Researcher: The target is a MarR family DNA-binding transcriptional regulator from Burkholderiaceae, possibly just one domain of it. Its sequence is: MSTKPTADNINDDLVGQVDQSELLDLLGYNVRRAYLVIQAHFDMQMEKLEVRQADFAVLSTLRRNPGINQKSLAEALAIAPPNLATLLDRLESAGLLARQRSTGDKRIQLVSLTPQGTKLHTQAVKAARKADEAAVHRLSSDERDQLRLLLSKIFQD

The binder is a nanobody, with this starting sequence: EVQLLESGGGEVQPGGSLRLSCAASGFTLGDDLMSWYRQAPGKQREWVSTIDSEGTIAYAESVKGRFTISRDNAKNTLYLQMSSLRAEDTAVYYCARTEEDGGIISLSEFGDVWGQGTLVTVKP

Where does it sit?

Modeller: On a largely helical surface spanning target residues Lys48 to Asp55, Arg90 to Arg101 and Thr114 to Gln123. Numbering runs sequentially along each chain, without an antibody scheme. Every structure and outcome here is a computed prediction, not a measurement.

Researcher: Call the best design so far the template. What does Leu107Ile+Phe110Leu in CDR3 do?

Modeller: The modelled interface improves, and this becomes the template. Ile107 keeps the backbone hydrogen bond with target Leu49 and the packing on Leu96, but trades target Glu50 and Leu91 for Val51 and Asp55. The smaller Leu110 leaves target Ala94 and stays on Leu96. These aliphatic shapes may fit the hydrophobic patch better, though neither earns the credit alone.

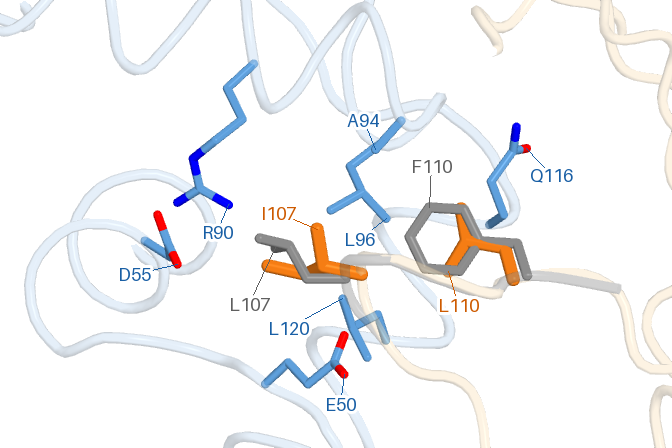
Leu107Ile+Phe110Leu, with old side chains gray, new ones orange and target residues, including Asp55, Ala94 and Leu96, blue. Dashes in these pictures mark polar contacts in a single prediction; a bond that most other predictions lack is treated as absent in the text.

Researcher: And Thr50Tyr+Ile105Leu?

Modeller: Predicted binding is greatly reduced. In the template, Thr50 in CDR2 hydrogen-bonds to target Gln116, and Ile105 in CDR3 rests on target Lys119. Tyrosine may be too bulky, but the design cannot be placed reliably enough to tell.

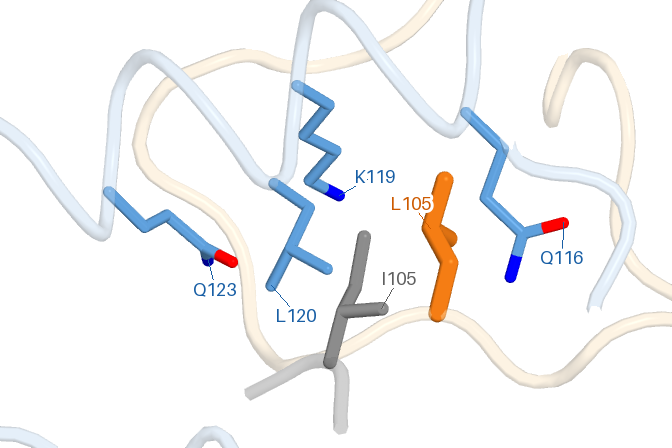
Ile105Leu with target Gln116, Lys119, Leu120 and Gln123.

Researcher: What about Thr56Tyr+Ile105Tyr?

Modeller: The modelled interface deteriorates sharply. Large rings replace the branched side chains that meet target Pro115 and Lys119, respectively. No dependable arrangement emerges, so their contacts are unknown.

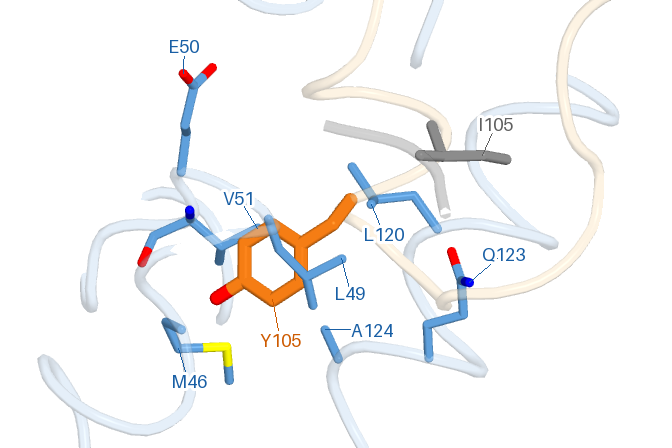
Ile105Tyr laid onto the template's pose, with target Leu49, Leu120 and Gln123.

Researcher: How does Ala58Leu+Glu100Tyr fare?

Modeller: Predicted binding is much reduced. The template's Ala58 only grazes target Thr114, while its Glu100 hydrogen-bonds to target Lys119 through the backbone. The new design's placement is uncertain, leaving the cause open.

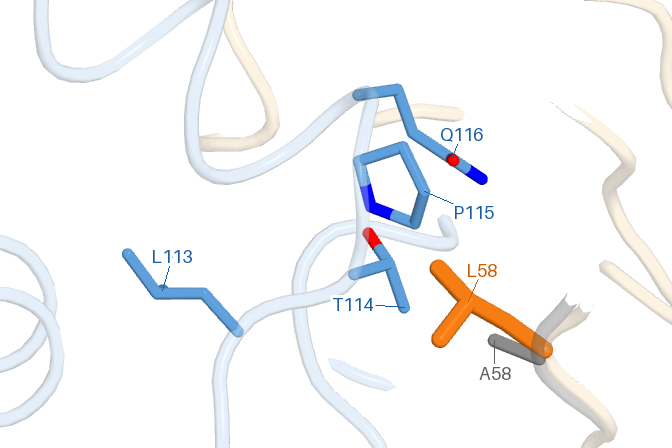
Ala58Leu laid onto the template's pose, with target Thr114 and Pro115.

Researcher: What happens with Leu33Ile+Thr98Ile?

Modeller: Predicted binding is improved, and both substitutions join the template. Ile33 in CDR1 stays on target Pro115 but leaves Gln116. Ile98 in CDR3 now reaches target Gln116 as well as Lys119, which threonine already touches. Replacing a hydroxyl with hydrocarbon plausibly suits the carbon stems of these polar residues, although either substitution could be responsible.

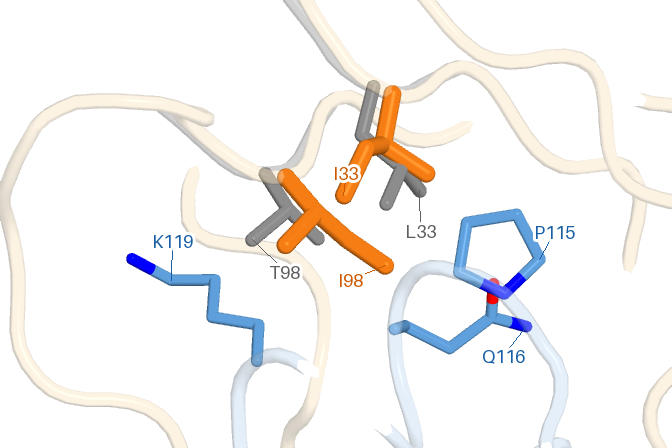
Leu33Ile+Thr98Ile with target Pro115, Gln116 and Lys119.

Researcher: And Ser106Gly?

Modeller: The modelled interface deteriorates severely. Binder Ser106 lies against target Leu49 and Glu50 and hydrogen-bonds to the glutamate, whereas glycine merely brushes that stretch. The binder's Gly102 also loses its backbone bond to target Lys119. Removing the side chain probably costs an anchor and loosens CDR3.

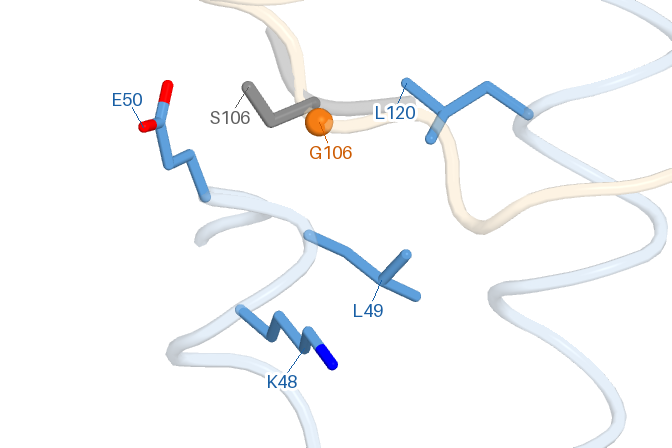
Ser106Gly with target Lys48, Leu49 and Glu50.

Researcher: What does Ala58Asn+Ile105Tyr give?

Modeller: A large reduction in predicted binding. The template's Ala58 skims target Ala98 and Thr114, while its Ile105 sits against target Lys119 and Leu120 and makes a backbone hydrogen bond to Gln123. Without a trustworthy structure, neither substitution can be singled out.

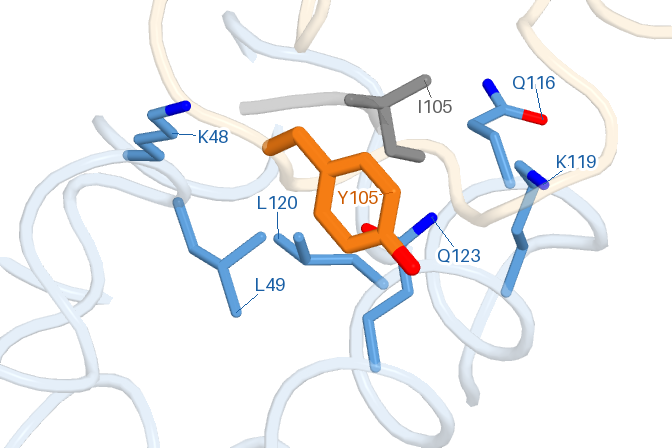
Ile105Tyr laid onto the template's pose, with target Lys119, Leu120 and Gln123.

Researcher: How about Ile98Trp?

Modeller: Predicted binding is reduced. Tryptophan keeps the contact with target Gln116 but loses Lys119, and binder Ser106 loses its hydrogen bond to target Glu50. Contacts gained elsewhere do not compensate. The large ring may nudge CDR3 out of place.

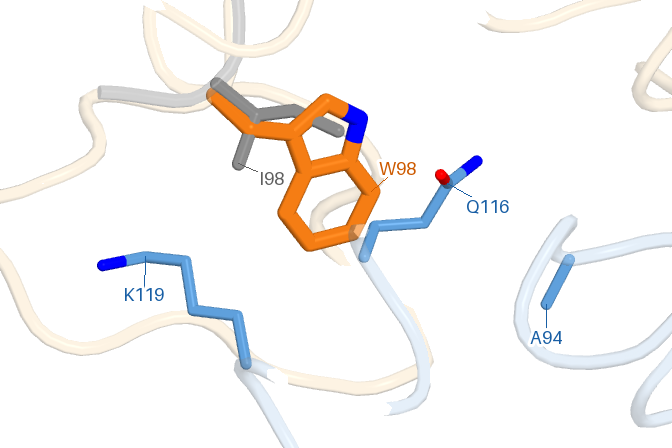
Ile98Trp with target Ala94, Gln116 and Lys119.

Researcher: And Ile33Gln+Ile107Leu?

Modeller: The modelled interface deteriorates greatly. A polar amide replaces the hydrocarbon on target Pro115, and leucine returns where isoleucine meets target Glu50, Val51, Asp55 and Leu96. Either might disturb packing, but no reliable complex is predicted.

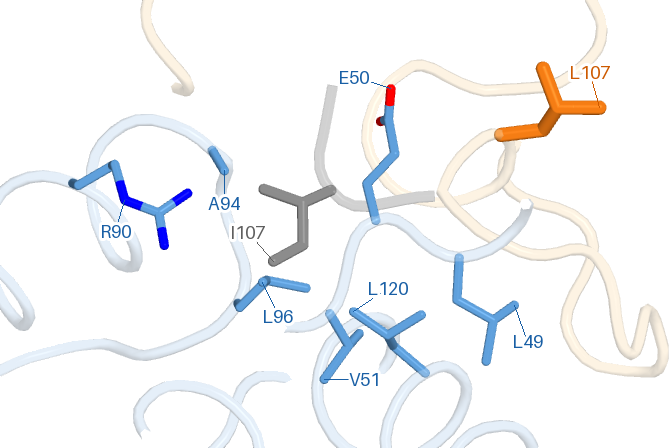
Ile107Leu laid onto the template's pose, with target Leu49, Val51 and Leu96.

Researcher: What follows from Gly102Tyr?

Modeller: Predicted binding is sharply reduced. The glycine backbone hydrogen-bonds to target Lys119, while tyrosine finds no lasting partner. Binder Ile98 also leaves that lysine, and binder Ser106 loses its bond to target Glu50. Glycine may permit a loop shape that tyrosine cannot easily adopt.

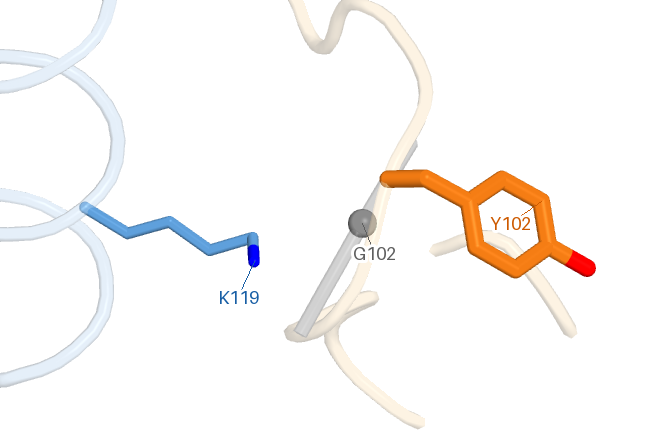
Gly102Tyr with target Lys119.

Researcher: What about Glu100Arg+Leu110Gln?

Modeller: The modelled interface deteriorates badly, with no clear placement for the binder. The template's Glu100 now only brushes target Lys119, and its Leu110 lies on target Gly95 and Leu96. A positive charge near lysine and an amide on a nonpolar patch are both possible causes.

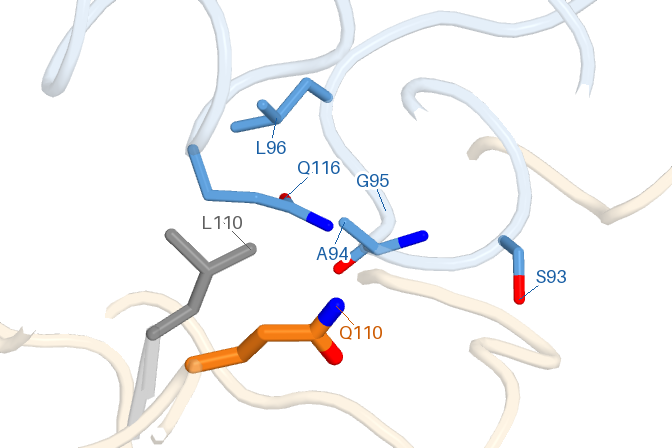
Leu110Gln laid onto the template's pose, with target Gly95 and Leu96.

Researcher: And Gly102Ile+Ile105Leu?

Modeller: Predicted binding is heavily reduced. Both original residues engage target Lys119, and binder Ile105 also meets target Leu120 and Gln123. The new contacts are unresolved. A need for glycine at binder position 102 would fit, but this pair does not isolate it.

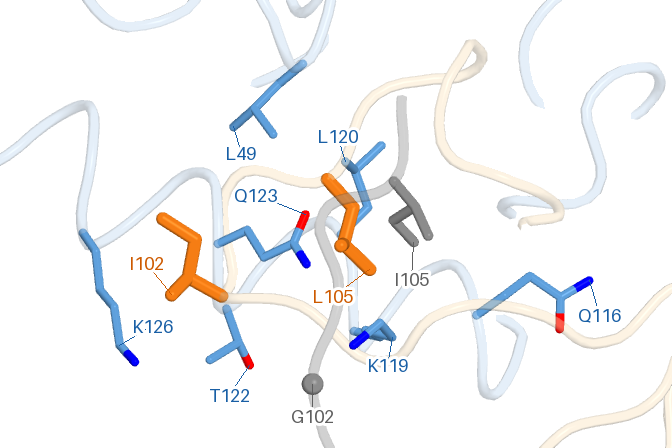
Gly102Ile+Ile105Leu with target Lys119, Leu120 and Gln123.

Researcher: How does Thr50Asn+Ile107Tyr compare?

Modeller: The modelled interface deteriorates steeply. Binder Thr50 touches target Pro115 and hydrogen-bonds to Gln116, while binder Ile107 nestles against target Val51 and Leu96. Asparagine could miss the bond, or tyrosine could crowd the patch, but the structure is too uncertain to say.

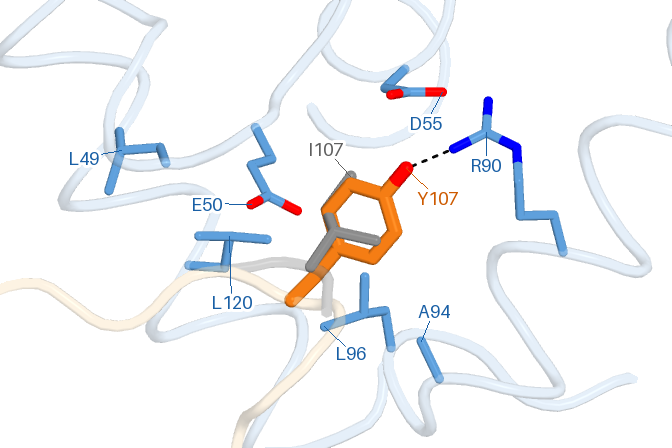
Ile107Tyr with target Leu49, Glu50, Asp55 and Leu96.

Researcher: What does Ile98Phe+Leu110Tyr do?

Modeller: It greatly reduces predicted binding. Phe98 keeps target Lys119 but loses Gln116, and Tyr110 shifts from target Gly95 and Leu96 to Ala94. Binder Ile107 also comes off target Leu96. Like tryptophan, phenylalanine fails to bridge isoleucine's partners, which may explain part of the loss.

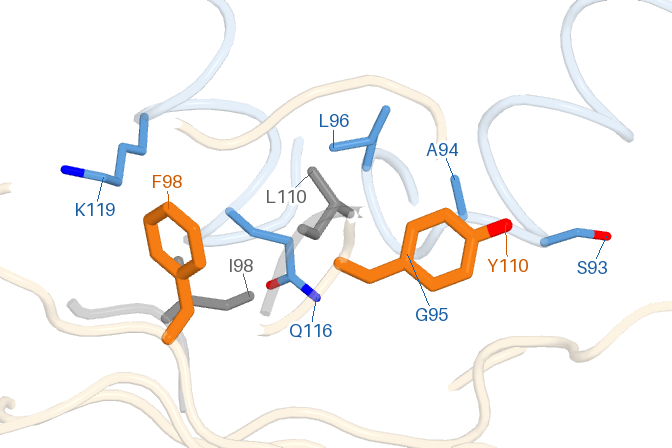
Ile98Phe+Leu110Tyr with target Ala94, Leu96, Gln116 and Lys119.

Researcher: And Gly103Glu?

Modeller: The modelled interface improves, making this the template. Glycine's backbone hydrogen bond to target Gln123 gives way to glutamate packing against it. Binder Ile104 takes over from Ile105 on target Lys119 and Leu120, and binder Glu100 regains its backbone bond to that lysine. The benefit seems to come from packing and a resettled loop, since no salt bridge appears.

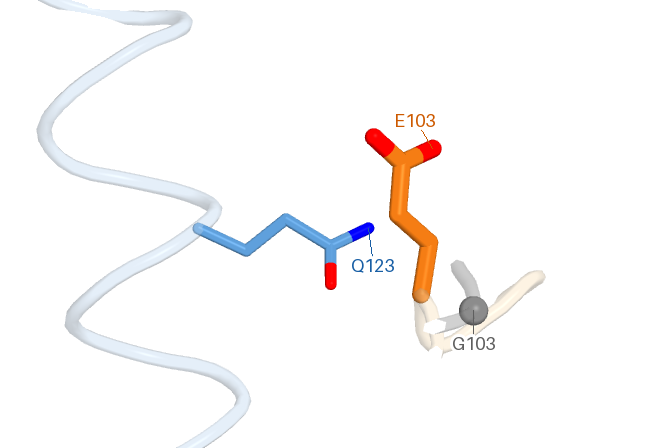
Gly103Glu with target Gln123.

Researcher: What happens with Thr56Val+Glu103His?

Modeller: Predicted binding is strongly reduced. Valine removes a hydroxyl beside target Pro115, and histidine puts a ring in place of the flexible acid on target Gln123. With no credible placement, contacts cannot explain the result.

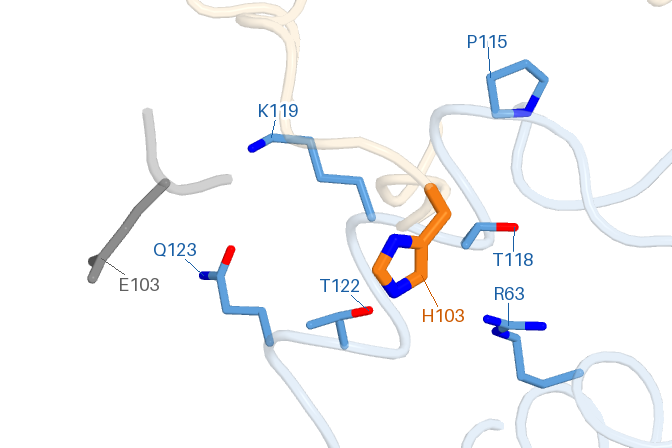
Glu103His laid onto the template's pose, with target Lys119, Thr122 and Gln123.

Researcher: And Tyr59Leu+Ile104Tyr?

Modeller: The modelled interface deteriorates. Binder position 59 hardly reaches target Ala98 either way. Binder Ile104 rests on target Lys119 and Leu120 with a backbone bond to Gln123, whereas tyrosine holds no stable contact and binder Ile105 resumes the packing. That points toward position 104 without proving it.

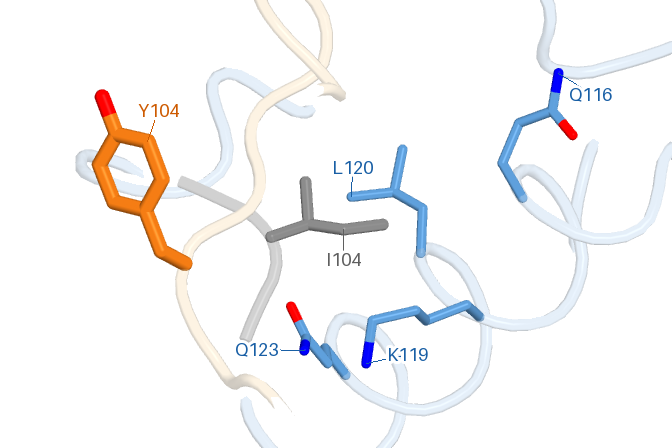
Ile104Tyr with target Lys119, Leu120 and Gln123.

Researcher: Which design ranks highest overall?

Modeller: The one carrying Leu33Ile+Thr98Ile+Gly103Glu+Leu107Ile+Phe110Leu. Its predicted binding is greatly improved over the start, and its interface is modelled with confidence. Its sequence is: EVQLLESGGGEVQPGGSLRLSCAASGFTLGDDIMSWYRQAPGKQREWVSTIDSEGTIAYAESVKGRFTISRDNAKNTLYLQMSSLRAEDTAVYYCARIEEDGEIISISELGDVWGQGTLVTVKP

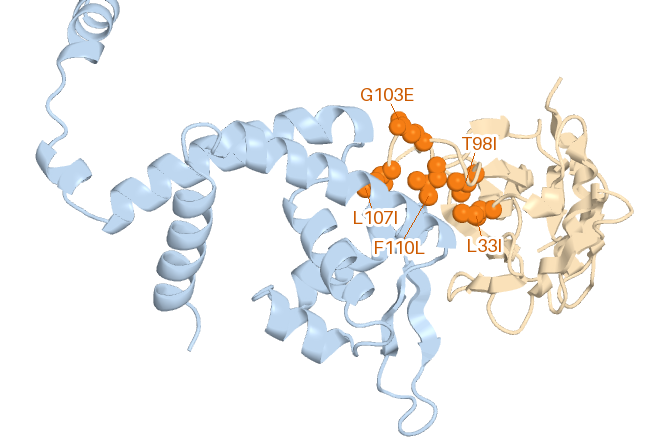
The final complex, with the target pale blue, the binder pale orange and side chains that differ from the start as orange spheres.

Researcher: So what does this target want from a binder?

Modeller: The predictions favor medium-sized aliphatic side chains: Ile33 on target Pro115, Ile98 across target Gln116 and Lys119, Ile104 on target Lys119 and Leu120, and Ile107 and Leu110 around target Leu96. Single substitutions support three more CDR3 choices: a small hydroxyl at 106 beside target Glu50, glycine at 102, and glutamate at 103 against target Gln123. The binder's framework residues Tyr37 and Trp47 also engage the stretch around target Ala94, though no design varies them.

The predictions disfavor aromatic replacements in CDR3, most clearly at 98 and 102. Rings at binder positions 100, 104, 105, 107 and 110, glutamine at 33 or 110, and the CDR2 substitutions also accompany reduced predicted binding, but only in pairs, so those warnings are less certain.